Scientist: The target is a gamma-butyrobetaine hydroxylase-like N-terminal domain-containing protein, and the starting design is a 66-residue minibinder.

Target sequence: MSEPMPTLTRLERRQVDLHLTYDDGSEFTVSYDDLRHACPCAKCAPSRNDDETSKSLRRQVEALPPTKPTVRTVGNYALTFDWEDAGCSSGIYRFERLWALANRQDPDGGKPYVHGAW

Starting design: SRERELRIMFRFFEKIMKAKGLSEKNIKDFKEIFENQSKLMSGEEDFFETMMEILKKMLRKNGLSL

Folding the sequences together gives this model.
Amino acid sequence: MSEPMPTLTRLERRQVDLHLTYDDGSEFTVSYDDLRHACPCAKCAPSRNDDETSKSLRRQVEALPPTKPTVRTVGNYALTFDWEDAGCSSGIYRFERLWALANRQDPDGGKPYVHGAW
Amino acid sequence: SRERELRIMFRFFEKIMKAKGLSEKNIKDFKEIFENQSKLMSGEEDFFETMMEILKKMLRKNGLSL
Repeated sequence: MSEPMPTLTRLERRQVDLHLTYDDGSEFTVSYDDLRHACPCAKCAPSRNDDETSKSLRRQVEALPPTKPTVRTVGNYALTFDWEDAGCSSGIYRFERLWALANRQDPDGGKPYVHGAW
Repeated sequence: SRERELRIMFRFFEKIMKAKGLSEKNIKDFKEIFENQSKLMSGEEDFFETMMEILKKMLRKNGLSL
């Protein structure tokens, strides 16, 4: 039985990670490497479908320079991160996804990406 | 108060946008972004840096710079 997810109340951009504060007082960090590896966009998500391509994506991400992303809200349900030339900026990260990353949980919930029929 | 501080910070950006000749639509779009971002980034310095980054990108799209 899952407890309700707390609400993100503060985000601070640090040199190599985000510092996240939630309304229950909990605090977590998410490294930019982990954030970029977990990009949910249609280009990045298939790479996490199996271990070999996921490891390859992680190596690509780790080779990128550390860059503070420009953060924007999407409605009241998600964030985007603009890395300019230092990562894929197309992902829309639902707050549930950020919570999973903060807690070192699988951001895909064990489910492989399935793009439409084609 | 937080509200007063946000009003003062927005006036700073508004003066820049008007001085650079940005359209009323651009200023309105920036204000909407400013209001949404303020709800999440309560750290004043990081919030200001983020809004400055957004302004710089908006200026570049219009062929301008600070």

How do the two sit together?

Colleague: The structures and binding effects here all come from computation, and none is a laboratory measurement. The binder lays its second and third helices against a site made mostly of strands. On helix 2, Q37 hydrogen-bonds to the backbone of the target's V71 and T73, while L40 nestles against the target's L8, L11 and L79.

On helix 3, D46, E49 and E53 form salt bridges with the target's R13. D46 also hydrogen-bonds to that arginine's backbone, and T50 hydrogen-bonds to the arginine too. The binder's I54 rests against the target's T70 and R72, E53 and K57 hydrogen-bond to T70, and K57 pairs with the target's D82.

Scientist: What does L40->Q do, on the binder's helix 2?

Colleague: It brings a large predicted loss. Leucine sits among the target's L8, L11 and L79, whereas with glutamine the model cannot place the binder reliably. A polar amide is probably a poor match for that greasy patch.

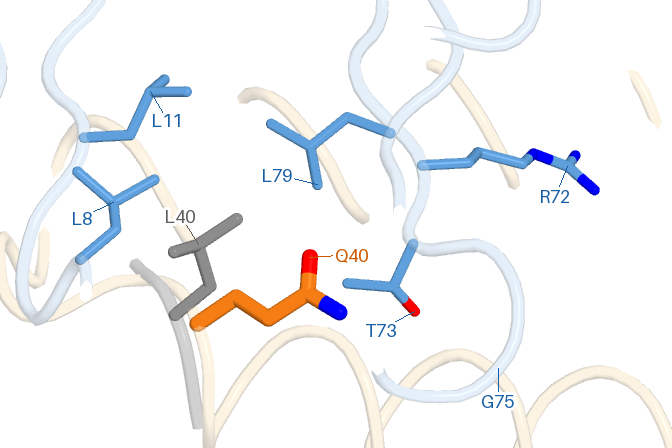
L40->Q overlaid on the earlier pose, with the old side chain gray, the new one orange, and target residues including L8, L11 and L79 blue. Only one of the repeated predictions is pictured each time, with dashes for its possible hydrogen bonds; some don't hold up in repeat predictions, and the text doesn't count them.

Scientist: How about K57->Y, on helix 3?

Colleague: That mutant is much less likely to bind, by the model. Lysine offers a hydrogen bond to the target's T70 and a salt bridge to D82. Tyrosine has no positive charge for that bridge, which may be why no dependable pose emerges.

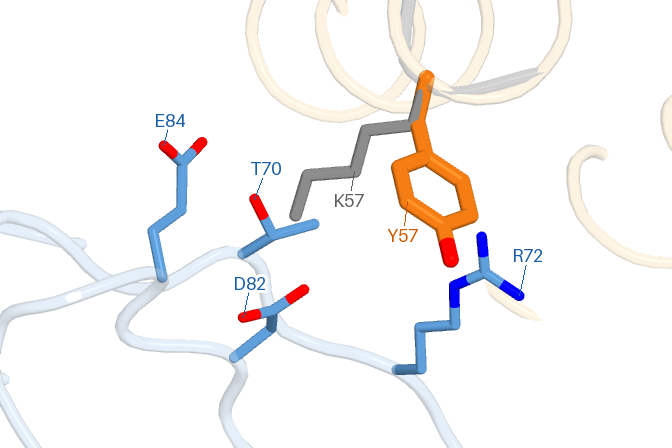
K57->Y overlaid on the earlier pose, with the target's T70, R72, D82 and E84.

Scientist: And Q37->K, on helix 2?

Colleague: It is expected to hurt badly. Glutamine's hydrogen bonds to the target backbone at V71 and T73 give way to an uncertain placement of the whole binder. Lysine's charge may be unwelcome so near the target's R72.

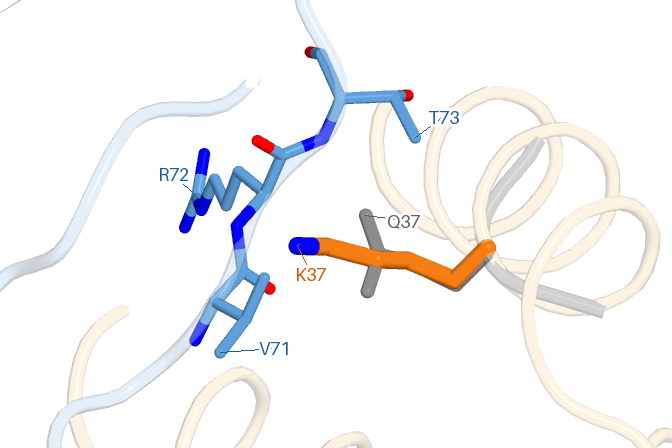
Q37->K overlaid on the earlier pose, with the target's V71, R72 and T73.

Scientist: What happens with K57->N?

Colleague: The mutation is computed to be strongly unfavorable, and no trustworthy pose results. Asparagine can make hydrogen bonds, but it is short and neutral. Together with tyrosine, it suggests that lysine's charged reach toward the target's D82 matters more than polarity alone.

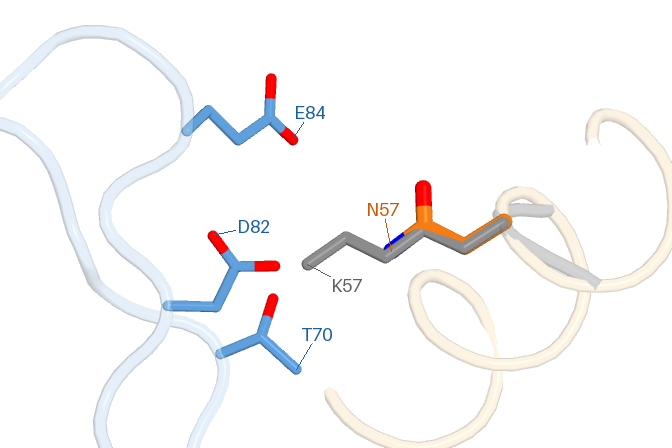
K57->N overlaid on the earlier pose, with the target's T70, D82 and E84.

Scientist: Take E49->A, on helix 3.

Colleague: This mutant is predicted to bind far more weakly. Alanine removes the carboxylate that pairs with the target's R13, and the docking becomes uncertain. The binder's other acids around that arginine apparently cannot make up for it.

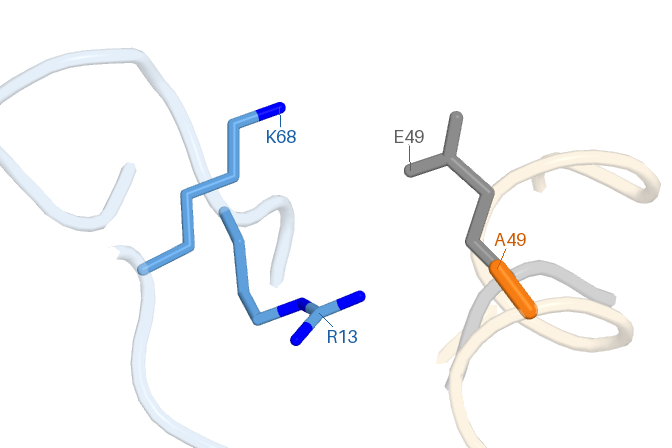
E49->A with the target's R13 and K68.

Scientist: What does the model make of L40->M?

Colleague: It is a predicted loss, though milder than with glutamine. Leucine's fit against the target's L8, L11 and L79 again yields to an unreliable pose. Methionine is hydrophobic but unbranched and more flexible, so shape seems to count too. The starting design remains the current lead.

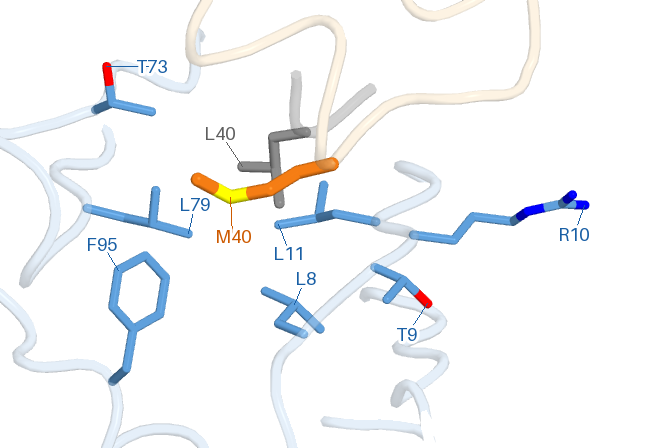
L40->M with target residues including L8, L11, L79 and F95.

Scientist: What about G43->N, in the loop between helices 2 and 3?

Colleague: That is a predicted gain, and the mutant becomes the current lead. Glycine only grazes the target's R10, and asparagine only grazes E12, so the direct contacts explain little.

Elsewhere, the binder's I33 now rests against the target's R72, and K57 adds a salt bridge to E84. L40 picks up the target's T9 while losing its packing against L11 and L79. The altered loop may seat the helices a little differently.

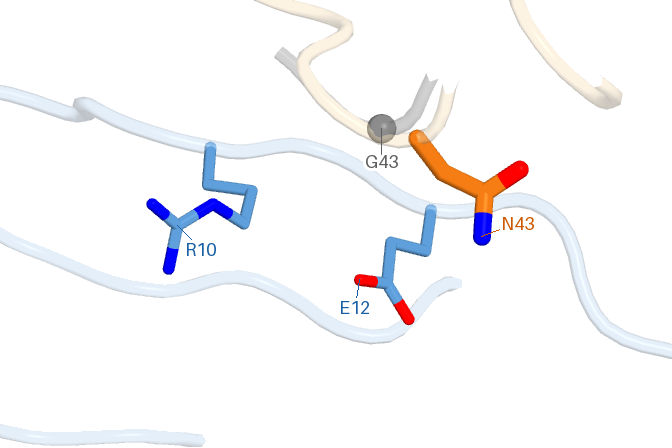
G43->N with the target's R10 and E12.

Scientist: On that background, how does Q37->M fare?

Colleague: It is predicted to bind more tightly, so the current lead now carries M37 and N43. Glutamine's hydrogen bonds to the target backbone are exchanged for methionine lying against V71 and R72. Valine and the carbon stem of arginine plausibly make a good bed for a nonpolar chain. The gain comes even though L40 loses touch with the target's T9 and K57 loses its hydrogen bond to T70.

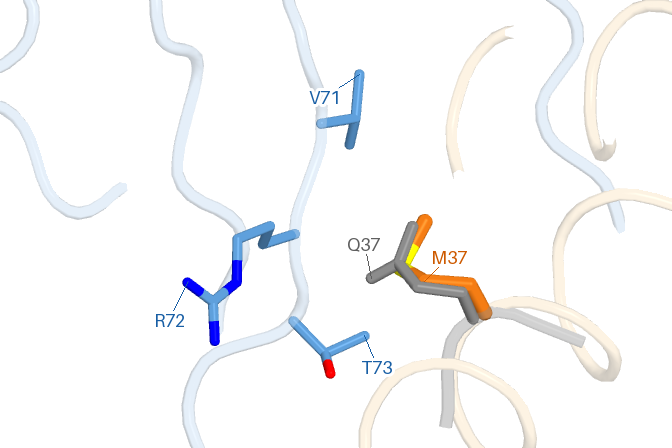
Q37->M with the target's V71, R72 and T73.

Scientist: What comes of E49->I?

Colleague: A large predicted loss against the current lead. The salt bridge to the target's R13 cannot form, and the model finds no convincing placement. Isoleucine is bulkier than alanine but just as uncharged, which points to the missing carboxylate as the likely problem.

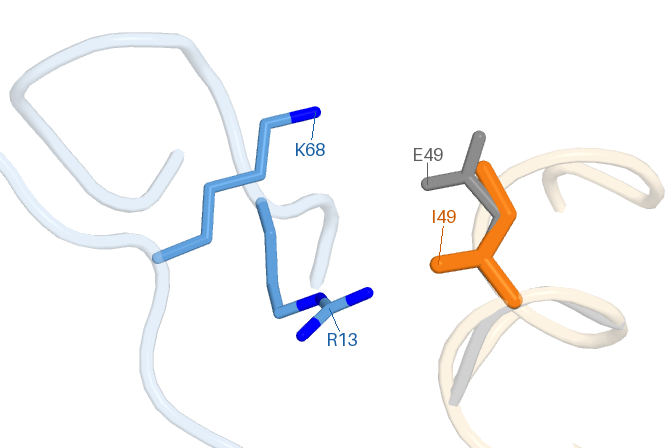
E49->I overlaid on the earlier pose, with the target's R13 and K68.

Scientist: And K39->F, on helix 2?

Colleague: It is expected to hurt a great deal. Lysine and phenylalanine both merely brush the target's T9, so the contacts don't account for this result.

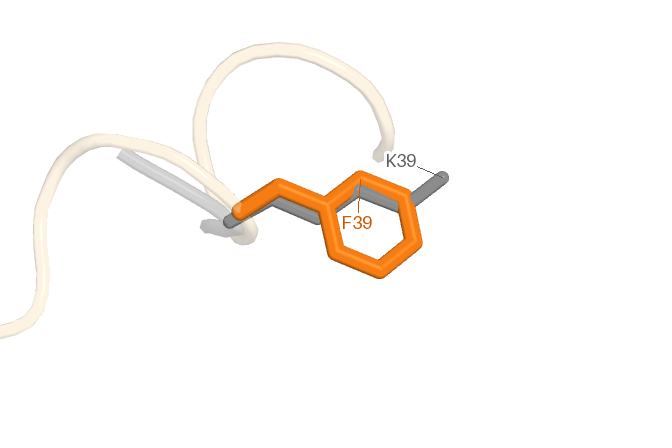
K39->F, with no target residue close enough to be drawn.

Scientist: Where does E49->K leave things?

Colleague: The mutant is far less likely to bind, by the model, and its pose is in doubt. Glutamate attracts the target's R13, whereas lysine would be expected to repel it. Small, hydrophobic and positive replacements all fare poorly here, consistent with a need for negative charge.

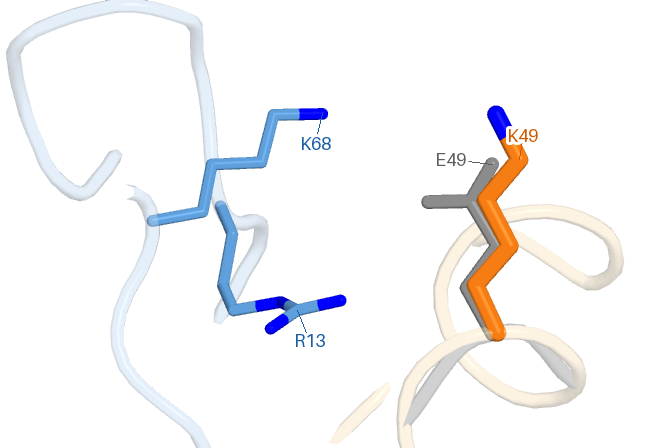
E49->K overlaid on the earlier pose, with the target's R13 and K68.

Scientist: Consider M37->D.

Colleague: That is computed to be highly unfavorable. Methionine lies against the target's V71 and R72, but aspartate keeps no stable contact, and the binder shifts to a different pose. Since lysine also does badly here, the position seems to prefer a fairly long, neutral side chain to either charge.

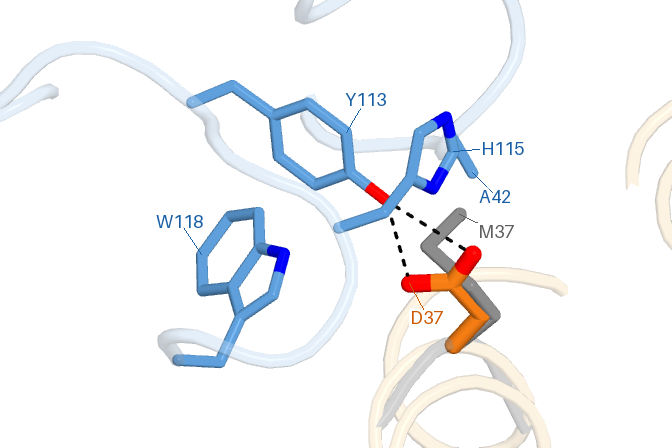
M37->D with the earlier binder overlaid on the mutant's pose, showing the target's A42, Y113, H115 and W118.

Scientist: What is the outcome for L40->D?

Colleague: Binding is predicted to be much weaker. In the current lead, L40 leans on the target's L8, and its backbone hydrogen-bonds to the backbone of L11. With aspartate, the model settles on no reliable arrangement. Burying a carboxylate beside leucines is probably costly.

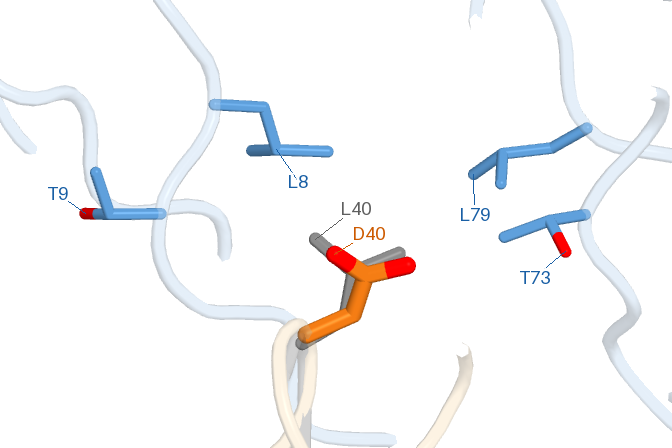
L40->D overlaid on the earlier pose, with the target's L8, T9, T73 and L79.

Scientist: In the loop, what does S42->P do?

Colleague: It is expected to hurt. Serine hydrogen-bonds to the target's R10, while proline simply rests against it. A salt bridge that the current lead makes between its R60 and the target's E84 also disappears. Proline restricts the backbone, so it may disturb how the loop positions helix 3.

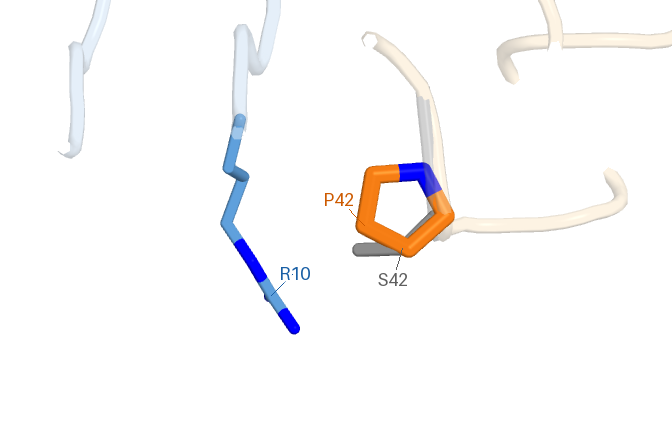
S42->P with the target's R10.

Scientist: And S42->W?

Colleague: This mutant is more likely to bind, by the model, and takes over as the current lead, keeping M37 and N43. Tryptophan also trades serine's hydrogen bond for packing against the target's R10, so losing that bond cannot alone explain the proline result. A broad aromatic ring often suits arginine's flat, charged end and carbon stem, which may be the advantage. L40 also regains its contact with the target's T9, and K57 its hydrogen bond to T70.

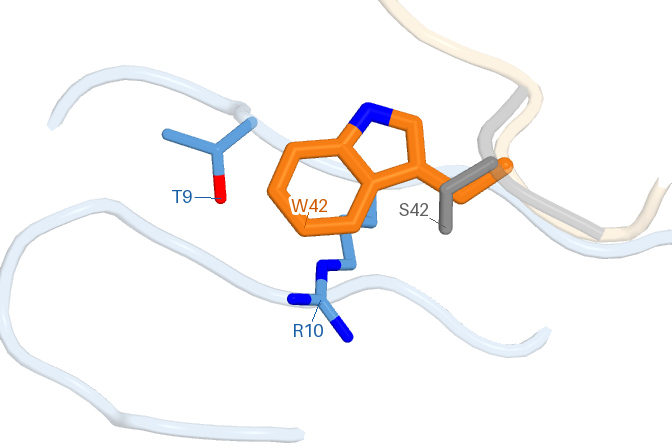
S42->W with the target's T9 and R10.

Scientist: How does E53->D compare, on helix 3?

Colleague: Predicted binding is essentially unchanged, and the current lead keeps E53. Glutamate makes a salt bridge to the target's R13 and a hydrogen bond to T70, while the shorter aspartate only skims both. Those close contacts appear dispensable, perhaps because the negative charge stays near the arginine.

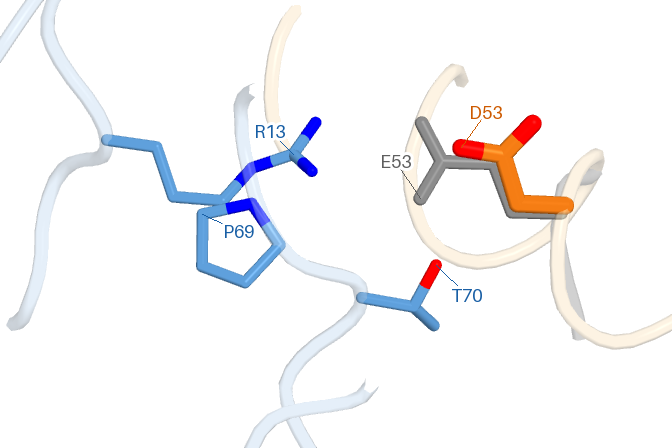
E53->D with the target's R13, P69 and T70.

Scientist: What about L40->A?

Colleague: The predicted loss is large. Leucine fits against the target's L8 and T9, with its backbone bonded to L11, but the alanine mutant has no secure pose. Alanine could in principle keep a backbone hydrogen bond, so the likelier cause is too little side chain to fill the space.

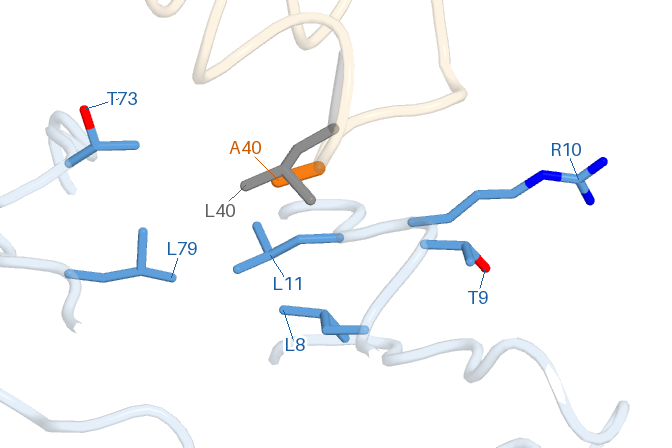
L40->A with target residues including L8, T9, L11 and L79.

Scientist: And N43->K, in the loop?

Colleague: It is computed to be strongly unfavorable. Lysine lies against the target's E12, which asparagine hardly reaches, and M37 gains contact with the target's T73. Those additions don't explain the loss, and they show that more contact need not mean better predicted binding.

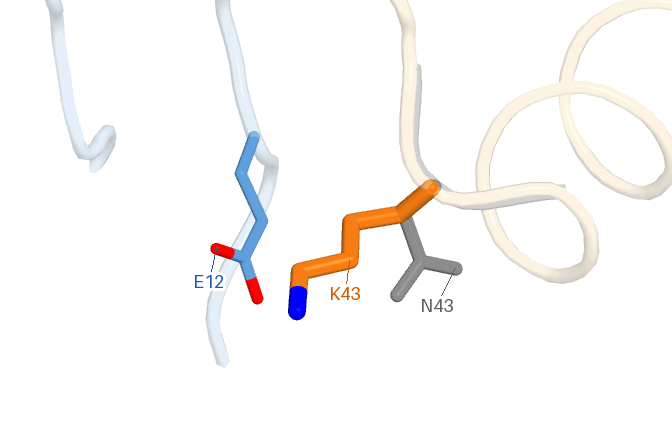
N43->K with the target's E12.

Scientist: Which design comes out best overall?

Colleague: The one carrying G43->N, Q37->M and S42->W. It is predicted to bind far more tightly than the starting design, and the model is confident of its interface.

Final design: SRERELRIMFRFFEKIMKAKGLSEKNIKDFKEIFENMSKLMWNEEDFFETMMEILKKMLRKNGLSL

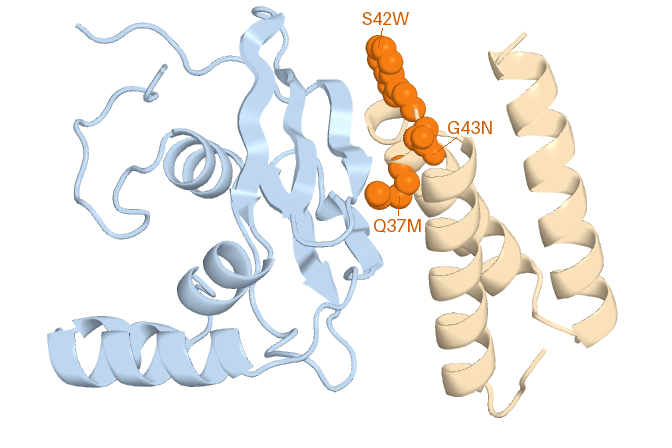
The whole final complex, with the target pale blue, the binder pale orange, and side chains that differ from the start as orange spheres.

Scientist: So what does this target want from a binder?

Colleague: On helix 2, the predictions favor nonpolar packing. That means methionine at 37 against the target's V71 and R72, and leucine at 40 against L8 and T9, with a backbone hydrogen bond to L11. In the loop, they favor tryptophan at 42 against the target's R10, and asparagine at 43, whose benefit seems indirect.

On helix 3, they favor matching charges. Glutamate at 49 pairs with the target's R13, and lysine at 57 with D82 and E84, while position 53 accepts either acid. The binder's D46 and T50 at R13, I54 at T70 and R72, and R60 at E84 also belong to the modelled interface, though no mutant tests them.

The predictions argue against lysine or aspartate at 37, against replacing L40 with anything polar, small or even methionine, and against removing the charge at 49 or 57. They also disfavor phenylalanine at 39, proline at 42 and lysine at 43.